# Side-chain replacements in an antibody Fv against Cox17

The target was the cytochrome c oxidase copper chaperone Cox17 from leotiomyceta: MSWLFGSSSDKAAPAPAEPQTKPAQTDKPKPCCVCKDEKTARDDCMLFSKSDDPAKECQSMIDQYKTCMAGFGFKV

The starting Fv, numbered sequentially along each chain, was: VH: QVQLVQSGAEVKKPGSSVKVSCKASGGSIGNHPVHWVRQAPGQGLEWMGIIKASYGIIYYNQRFKGRVTITADESTSTAYMELSSLRSEDTAVYYCARVANRRRGIFGVDVWGQGTLVTVSS VL: DIVMTQTPLSLSVTPGQPASISCRSSQSLLASNGDARLHWYLQKPGQSPQLLIYEASNRFSGVPDRFSGSGSGTDFTLKISRVEAEDVGVYYCMQLGQLPITFGQGTKLEIK

Computed backbone of the complex, before any changes:
Amino acid sequence: MSWLFGSSSDKAAPAPAEPQTKPAQTDKPKPCCVCKDEKTARDDCMLFSKSDDPAKECQSMIDQYKTCMAGFGFKV
Amino acid sequence: QVQLVQSGAEVKKPGSSVKVSCKASGGSIGNHPVHWVRQAPGQGLEWMGIIKASYGIIYYNQRFKGRVTITADESTSTAYMELSSLRSEDTAVYYCARVANRRRGIFGVDVWGQGTLVTVSS
Amino acid sequence: DIVMTQTPLSLSVTPGQPASISCRSSQSLLASNGDARLHWYLQKPGQSPQLLIYEASNRFSGVPDRFSGSGSGTDFTLKISRVEAEDVGVYYCMQLGQLPITFGQGTKLEIK
Repeated sequence: MSWLFGSSSDKAAPAPAEPQTKPAQTDKPKPCCVCKDEKTARDDCMLFSKSDDPAKECQSMIDQYKTCMAGFGFKV
Repeated sequence: QVQLVQSGAEVKKPGSSVKVSCKASGGSIGNHPVHWVRQAPGQGLEWMGIIKASYGIIYYNQRFKGRVTITADESTSTAYMELSSLRSEDTAVYYCARVANRRRGIFGVDVWGQGTLVTVSS
Repeated sequence: DIVMTQTPLSLSVTPGQPASISCRSSQSLLASNGDARLHWYLQKPGQSPQLLIYEASNRFSGVPDRFSGSGSGTDFTLKISRVEAEDVGVYYCMQLGQLPITFGQGTKLEIK
């Protein structure tokens, strides 16, 4: 046993995981709680844009937020 | 060009809720940010929150500790502000406002609703 | 939160004389694109606020040229070159530099 993690641990070093045991993935983050930096950038641009077409001006940030959310399975 | 018309005055008891409406005449409510601002009698202006409904953007002043809910209904061109757990210090005129947009040759529209007096008394 | 401080809180002015109102923010209101995110409003008695000056120095449509705004960063000034009776009310500065949006305390302008 060459390493010890943390005070918390009685937990054996987890192996592997694996794959498809359900528990950890049942804690999938909510839409409110992921991609926060991307959301903040999109929202600031869209709220304070002076462009005739805010979506065009903010397109890069809209796309970055959309792509980030898609990576978590959310459609925006 | 665009007007914001608010619902009428209300008298409420402490602990109840109020929902103020703000209808945009001549346009969509979701295409521009809409602010909610209140003014207690004899006092200054206090910002409550903002919505840009077309992108689902909503932010609240945390001073209200989750008592404020701002929504919009694009089918009726109406925004709403609901304030719950009312207290006497919530007695105020409540305004909706649309921030000026300089994108057209007439540089933007800055429009405030006429205000809605909410009186909270026992 | 950005604190907005207006001075004076009350002004009494003889018609035809100038007036000057100061607004100071606790943090810079300069956006990354160079815009000053500071607006000036007038609330006439019994009315909703109306925009006078946007982005520190730009007069809103229909605002008389006796109104002017200046300043940058944290210090802003609204000037009225010749006060008229219709200018009576409470003047507010408003910052949009960051959420939450905040206002100055207001400056009540009266005619002597």

All structures and binding outcomes here were predicted by a computer model, and none was measured.

1. The first candidate made heavy I57K in the starting Fv, the initial template. Ile57, in CDR-H2, lay against target Asp43, Met46 and Leu47. Predicted affinity fell sharply, and the replacement was dropped. No reliable pose emerged, but a charged lysine probably suited the two hydrophobic side chains poorly, despite the nearby aspartate.

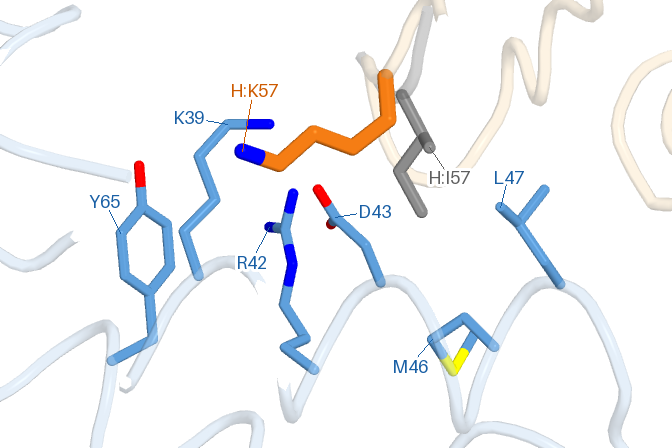
Heavy I57K overlaid on the template pose, with the old side chain gray, the new one orange and target residues, including Asp43, Met46 and Leu47, blue. Only one of the repeated predictions is pictured each time, with dashes for its possible hydrogen bonds; the description keeps to bonds found in a majority of the models.

2. Heavy P33L changed a CDR-H1 proline that rested on target Leu47. The candidate ranked about the same, so proline stayed. The pose shifted, yet leucine met the same residue, suggesting that either nonpolar side chain could serve.

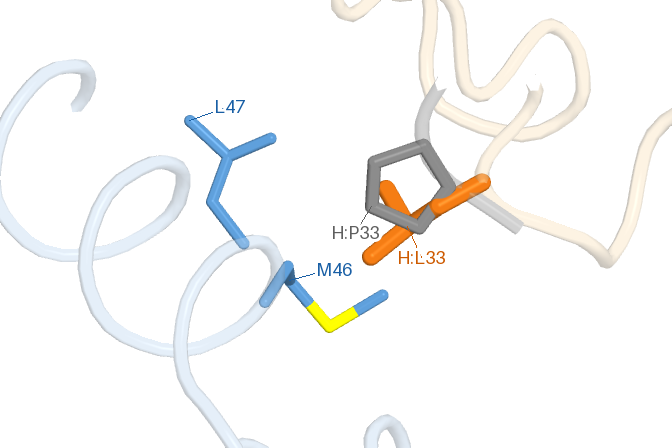
Heavy P33L beside target Met46 and Leu47.

3. Heavy I50F+Y59R altered two CDR-H2 residues touching target Leu47; Tyr59 also contacted and hydrogen-bonded to target Asp43. The pair ranked worse and was set aside. The model could not place it with confidence. Crowding by phenylalanine or loss of the tyrosine contacts could have been responsible.

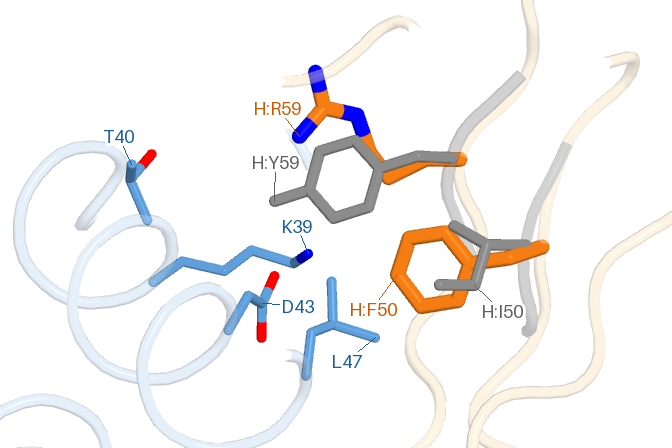
Heavy I50F+Y59R overlaid on the template pose near target Asp43 and Leu47.

4. Heavy Y55N replaced a CDR-H2 tyrosine that covered target Met46 and Ile62 and made a backbone hydrogen bond to target Arg42. By the model, this candidate was far less likely to bind, and tyrosine was retained. Its pose was uncertain, but a small, polar asparagine presumably could not cover that hydrophobic patch.

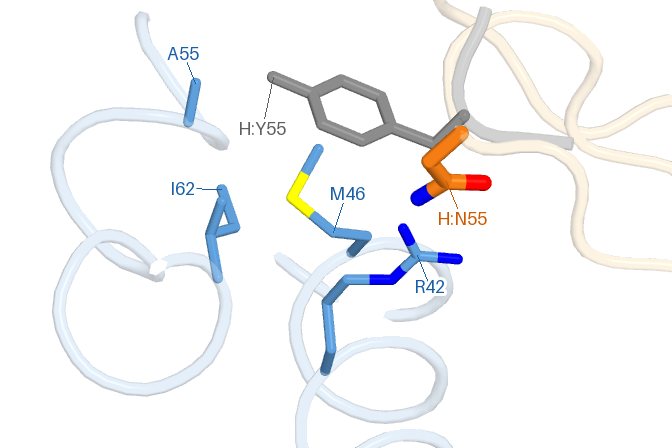
Heavy Y55N overlaid on the template pose near target Arg42, Met46 and Ile62.

5. Light D35N+E55L neutralized Asp35 in CDR-L1 and Glu55 in CDR-L2, both salt-bridged to target Lys50. Predicted affinity decreased, so both acids stayed. There was no dependable pose to inspect, though leaving the lysine without either charge partner was a plausible cause.

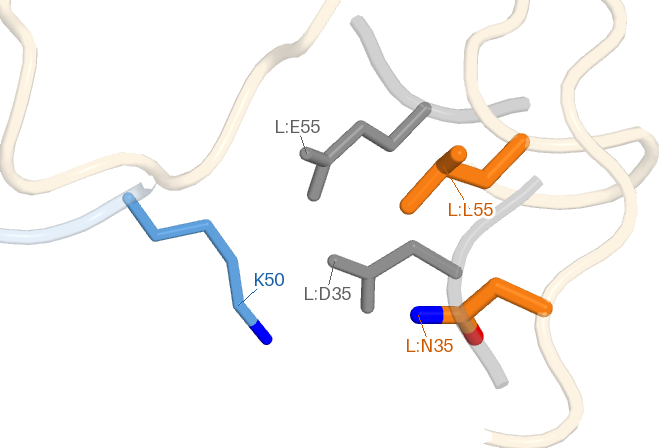
Light D35N+E55L around target Lys50.

6. Heavy I57R again replaced the isoleucine lying across target Asp43, Met46 and Leu47. The candidate ranked far worse and was discarded. Like lysine, arginine gave no trustworthy pose, strengthening the inference that a long, positive side chain did not fit here.

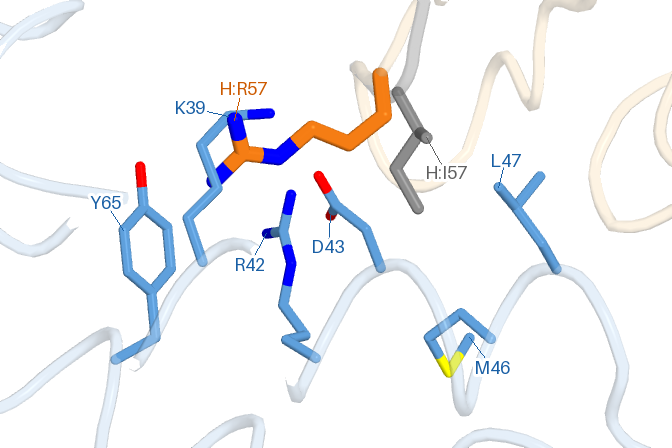
Heavy I57R overlaid on the template pose near target Asp43, Met46 and Leu47.

7. Heavy V99R changed a CDR-H3 valine that had no consistent contact with the target. Predicted affinity rose greatly, and this candidate became the template. In a shifted pose, Arg99 formed a salt bridge with target Asp52 and a hydrogen bond to the backbone of target Lys50. Heavy Phe107 settled onto target Phe48 and Lys50, while packing loosened between heavy Lys52 and target Met46, heavy Arg103 and target Lys50, and light Leu96 and target Phe48. Arginine's reach and charge probably anchored a target loop that valine could not engage.

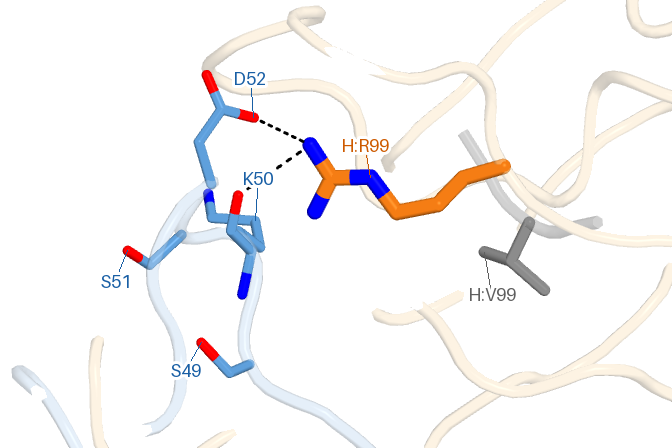
Heavy V99R near target Lys50 and Asp52, with the earlier binder overlaid on the new pose.

8. Heavy R103D + light R37W replaced a CDR-H3 arginine that grazed target Asp52 and a CDR-L1 arginine that grazed target Phe48. Predicted affinity held steady, and the template stood. Heavy Asp103 brushed target Lys50 and Asp52, and light Trp37 made no lasting contact. Both arginines seemed peripheral in this pose.

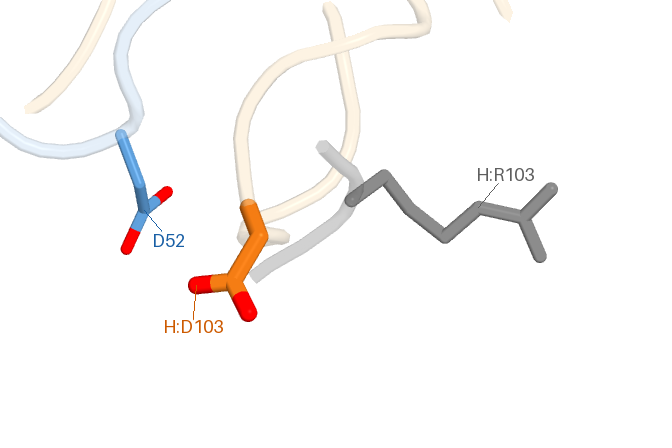
Heavy R103D near target Asp52, with the earlier binder overlaid on the new pose.

9. Heavy R102N+R104Y exchanged two CDR-H3 arginines, of which only Arg102 had even a faint contact, with target Asp52. The ranking hardly moved, and neither replacement was kept. Asn102 made a backbone hydrogen bond to that aspartate, apparently adding little, while Tyr104 found no stable partner.

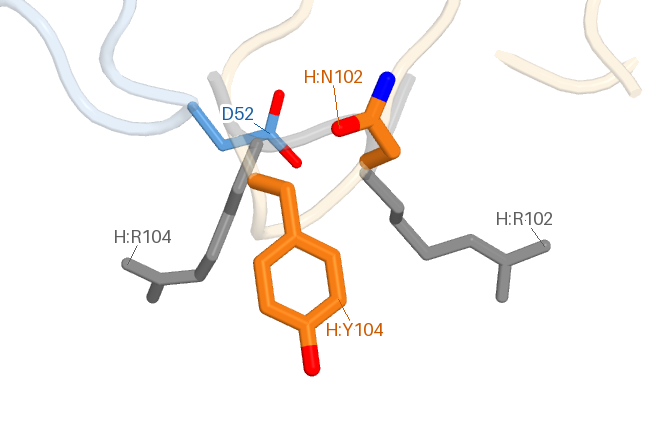
Heavy R102N+R104Y near target Asp52.

10. Heavy F107V shortened the CDR-H3 residue resting on target Phe48 and Lys50. The candidate was about as likely to bind, by the model, and was not adopted. Valine kept only the lysine contact, suggesting that contact between the two rings was dispensable.

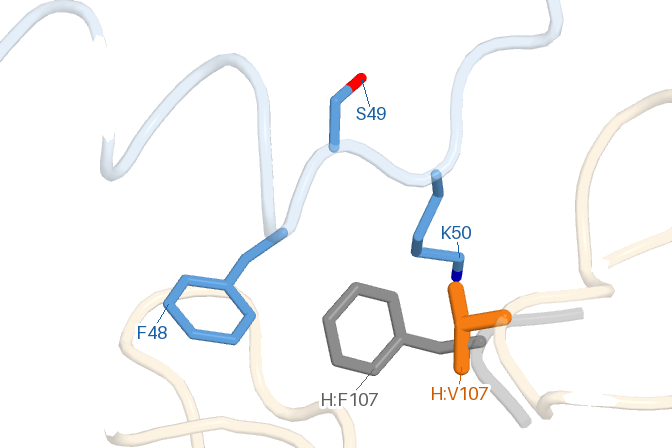
Heavy F107V beside target Phe48, Ser49 and Lys50.

11. Heavy R104D + light E55S changed an arginine without a regular target contact and a glutamate salt-bridged to target Lys50. Predicted affinity was essentially unchanged, so the template remained. Heavy Asp104 only skimmed target Asp52, as light Ser55 did target Lys50. That salt bridge may have been expendable, unless the two replacements offset each other.

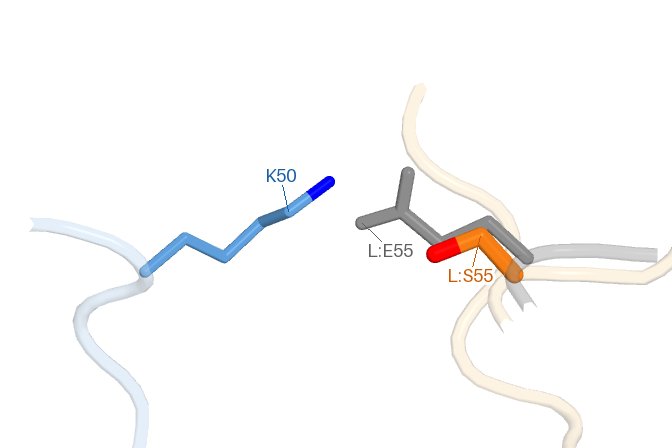
Light E55S beside target Lys50.

12. Heavy Y55E put an acid in place of the tyrosine covering target Met46 and Ile62. The modelled interface deteriorated, and tyrosine stayed. As the pose shifted, Glu55 kept the methionine contact but lost the isoleucine, and light Leu96 regained target Phe48. Together with Y55N, this suggested that the patch preferred a broad ring to a smaller polar group.

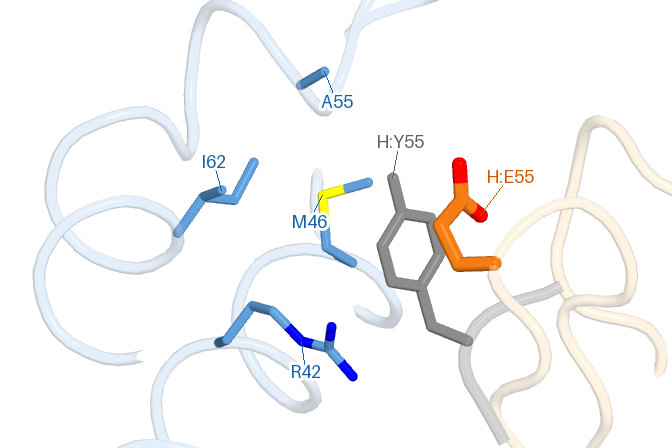
Heavy Y55E near target Arg42, Met46 and Ile62.

13. Heavy R99F exchanged the arginine that held target Asp52 and the Lys50 backbone for an aromatic residue. Predicted affinity fell, so arginine was retained. Phe99 made no persistent contact, the pose moved, and heavy Phe107 left target Phe48 and Lys50, although heavy Lys52 regained target Met46. With valine and phenylalanine both ranking below arginine, polar bonding appeared to matter more than bulk.

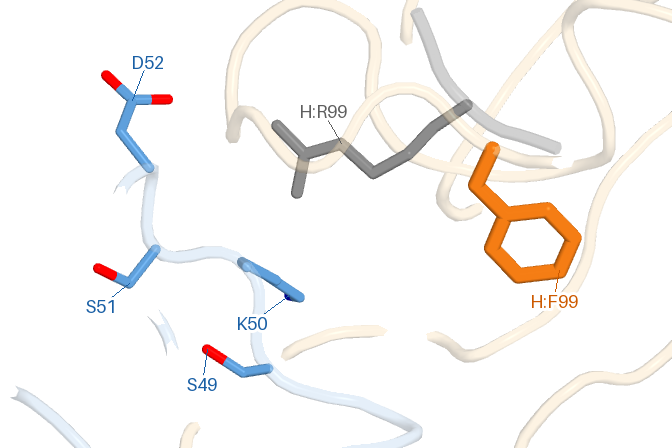
Heavy R99F near target Lys50, Ser51 and Asp52.

14. Heavy K52I replaced a CDR-H2 lysine that only lightly touched target Met46 and Leu47. The modelled interface improved, making this the template. Ile52 nestled against both residues, probably because its branched hydrocarbon matched them better than a charged chain had. Elsewhere, heavy His32 gained contacts with target Asp52 and Pro54, including a hydrogen bond to the Asp52 backbone, while light Ile101 lost target Phe48.

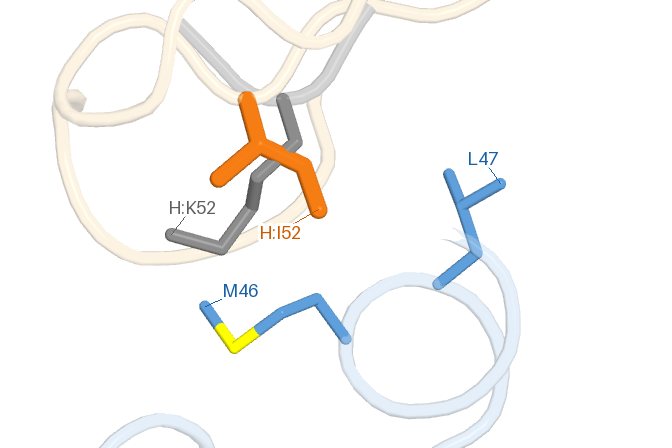
Heavy K52I beside target Met46 and Leu47.

15. Heavy R104D + light G97L changed the arginine that lacked a steady target contact and a CDR-L3 glycine that grazed target Phe48. Predicted affinity increased, and both replacements were kept. Heavy Asp104 still had no regular partner and light Leu97 still only grazed the phenylalanine, though heavy Arg103 now pressed against target Asp52. The replaced residues' own contacts did not explain the gain, and neither could be credited alone.

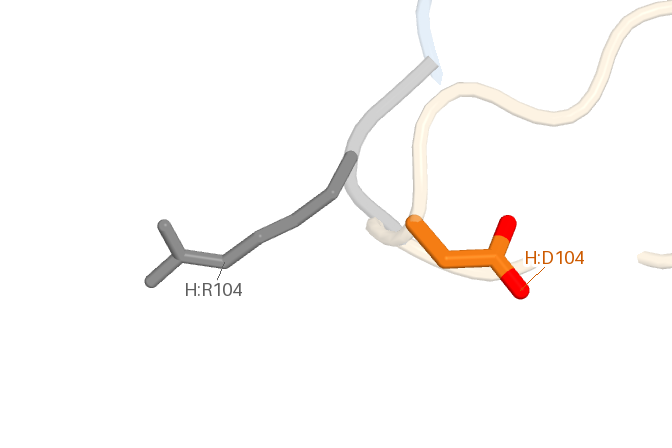
Heavy R104D, with no target residue close enough to be drawn.

The best design carried heavy K52I+V99R+R104D and light G97L, and ranked far better than the start, with a confidently predicted interface: VH: QVQLVQSGAEVKKPGSSVKVSCKASGGSIGNHPVHWVRQAPGQGLEWMGIIIASYGIIYYNQRFKGRVTITADESTSTAYMELSSLRSEDTAVYYCARRANRRDGIFGVDVWGQGTLVTVSS VL: DIVMTQTPLSLSVTPGQPASISCRSSQSLLASNGDARLHWYLQKPGQSPQLLIYEASNRFSGVPDRFSGSGSGTDFTLKISRVEAEDVGVYYCMQLLQLPITFGQGTKLEIK

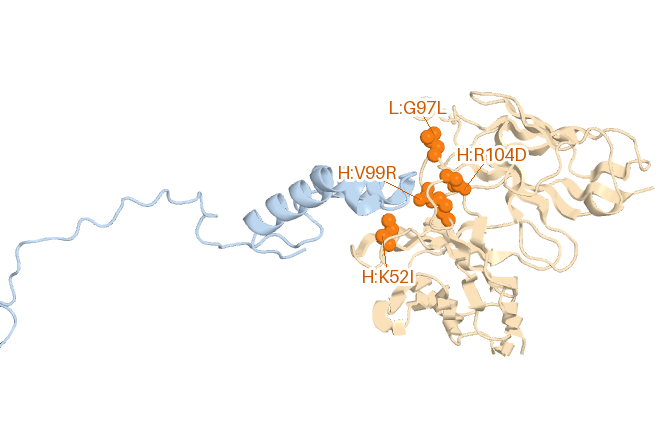
The whole final complex, with the target pale blue, the binder pale orange and side chains that differ from the start as orange spheres.

Against this target, the predictions favored hydrophobic cover for its helical Met46, Leu47 and Ile62. Isoleucines at heavy 50, 52 and 57 and tyrosine at heavy 55 supplied it, alongside proline or leucine at heavy 33 and heavy Tyr59, which also hydrogen-bonded to target Asp43.

At the target's Lys50 to Asp52 loop, they favored polar partners, above all arginine at heavy 99. In the final model it hydrogen-bonded to the backbone of target Lys50 and Ser51, while heavy Arg103 formed the salt bridge to target Asp52, and light Asp35 and Glu55 paired with target Lys50. Heavy 102 to 104 and 107 tolerated change.

The predictions argued against positive charge at heavy 52 or 57, smaller polar residues at heavy 55, nonpolar residues at heavy 99, the heavy I50F+Y59R pair, and removing both light-chain acids together.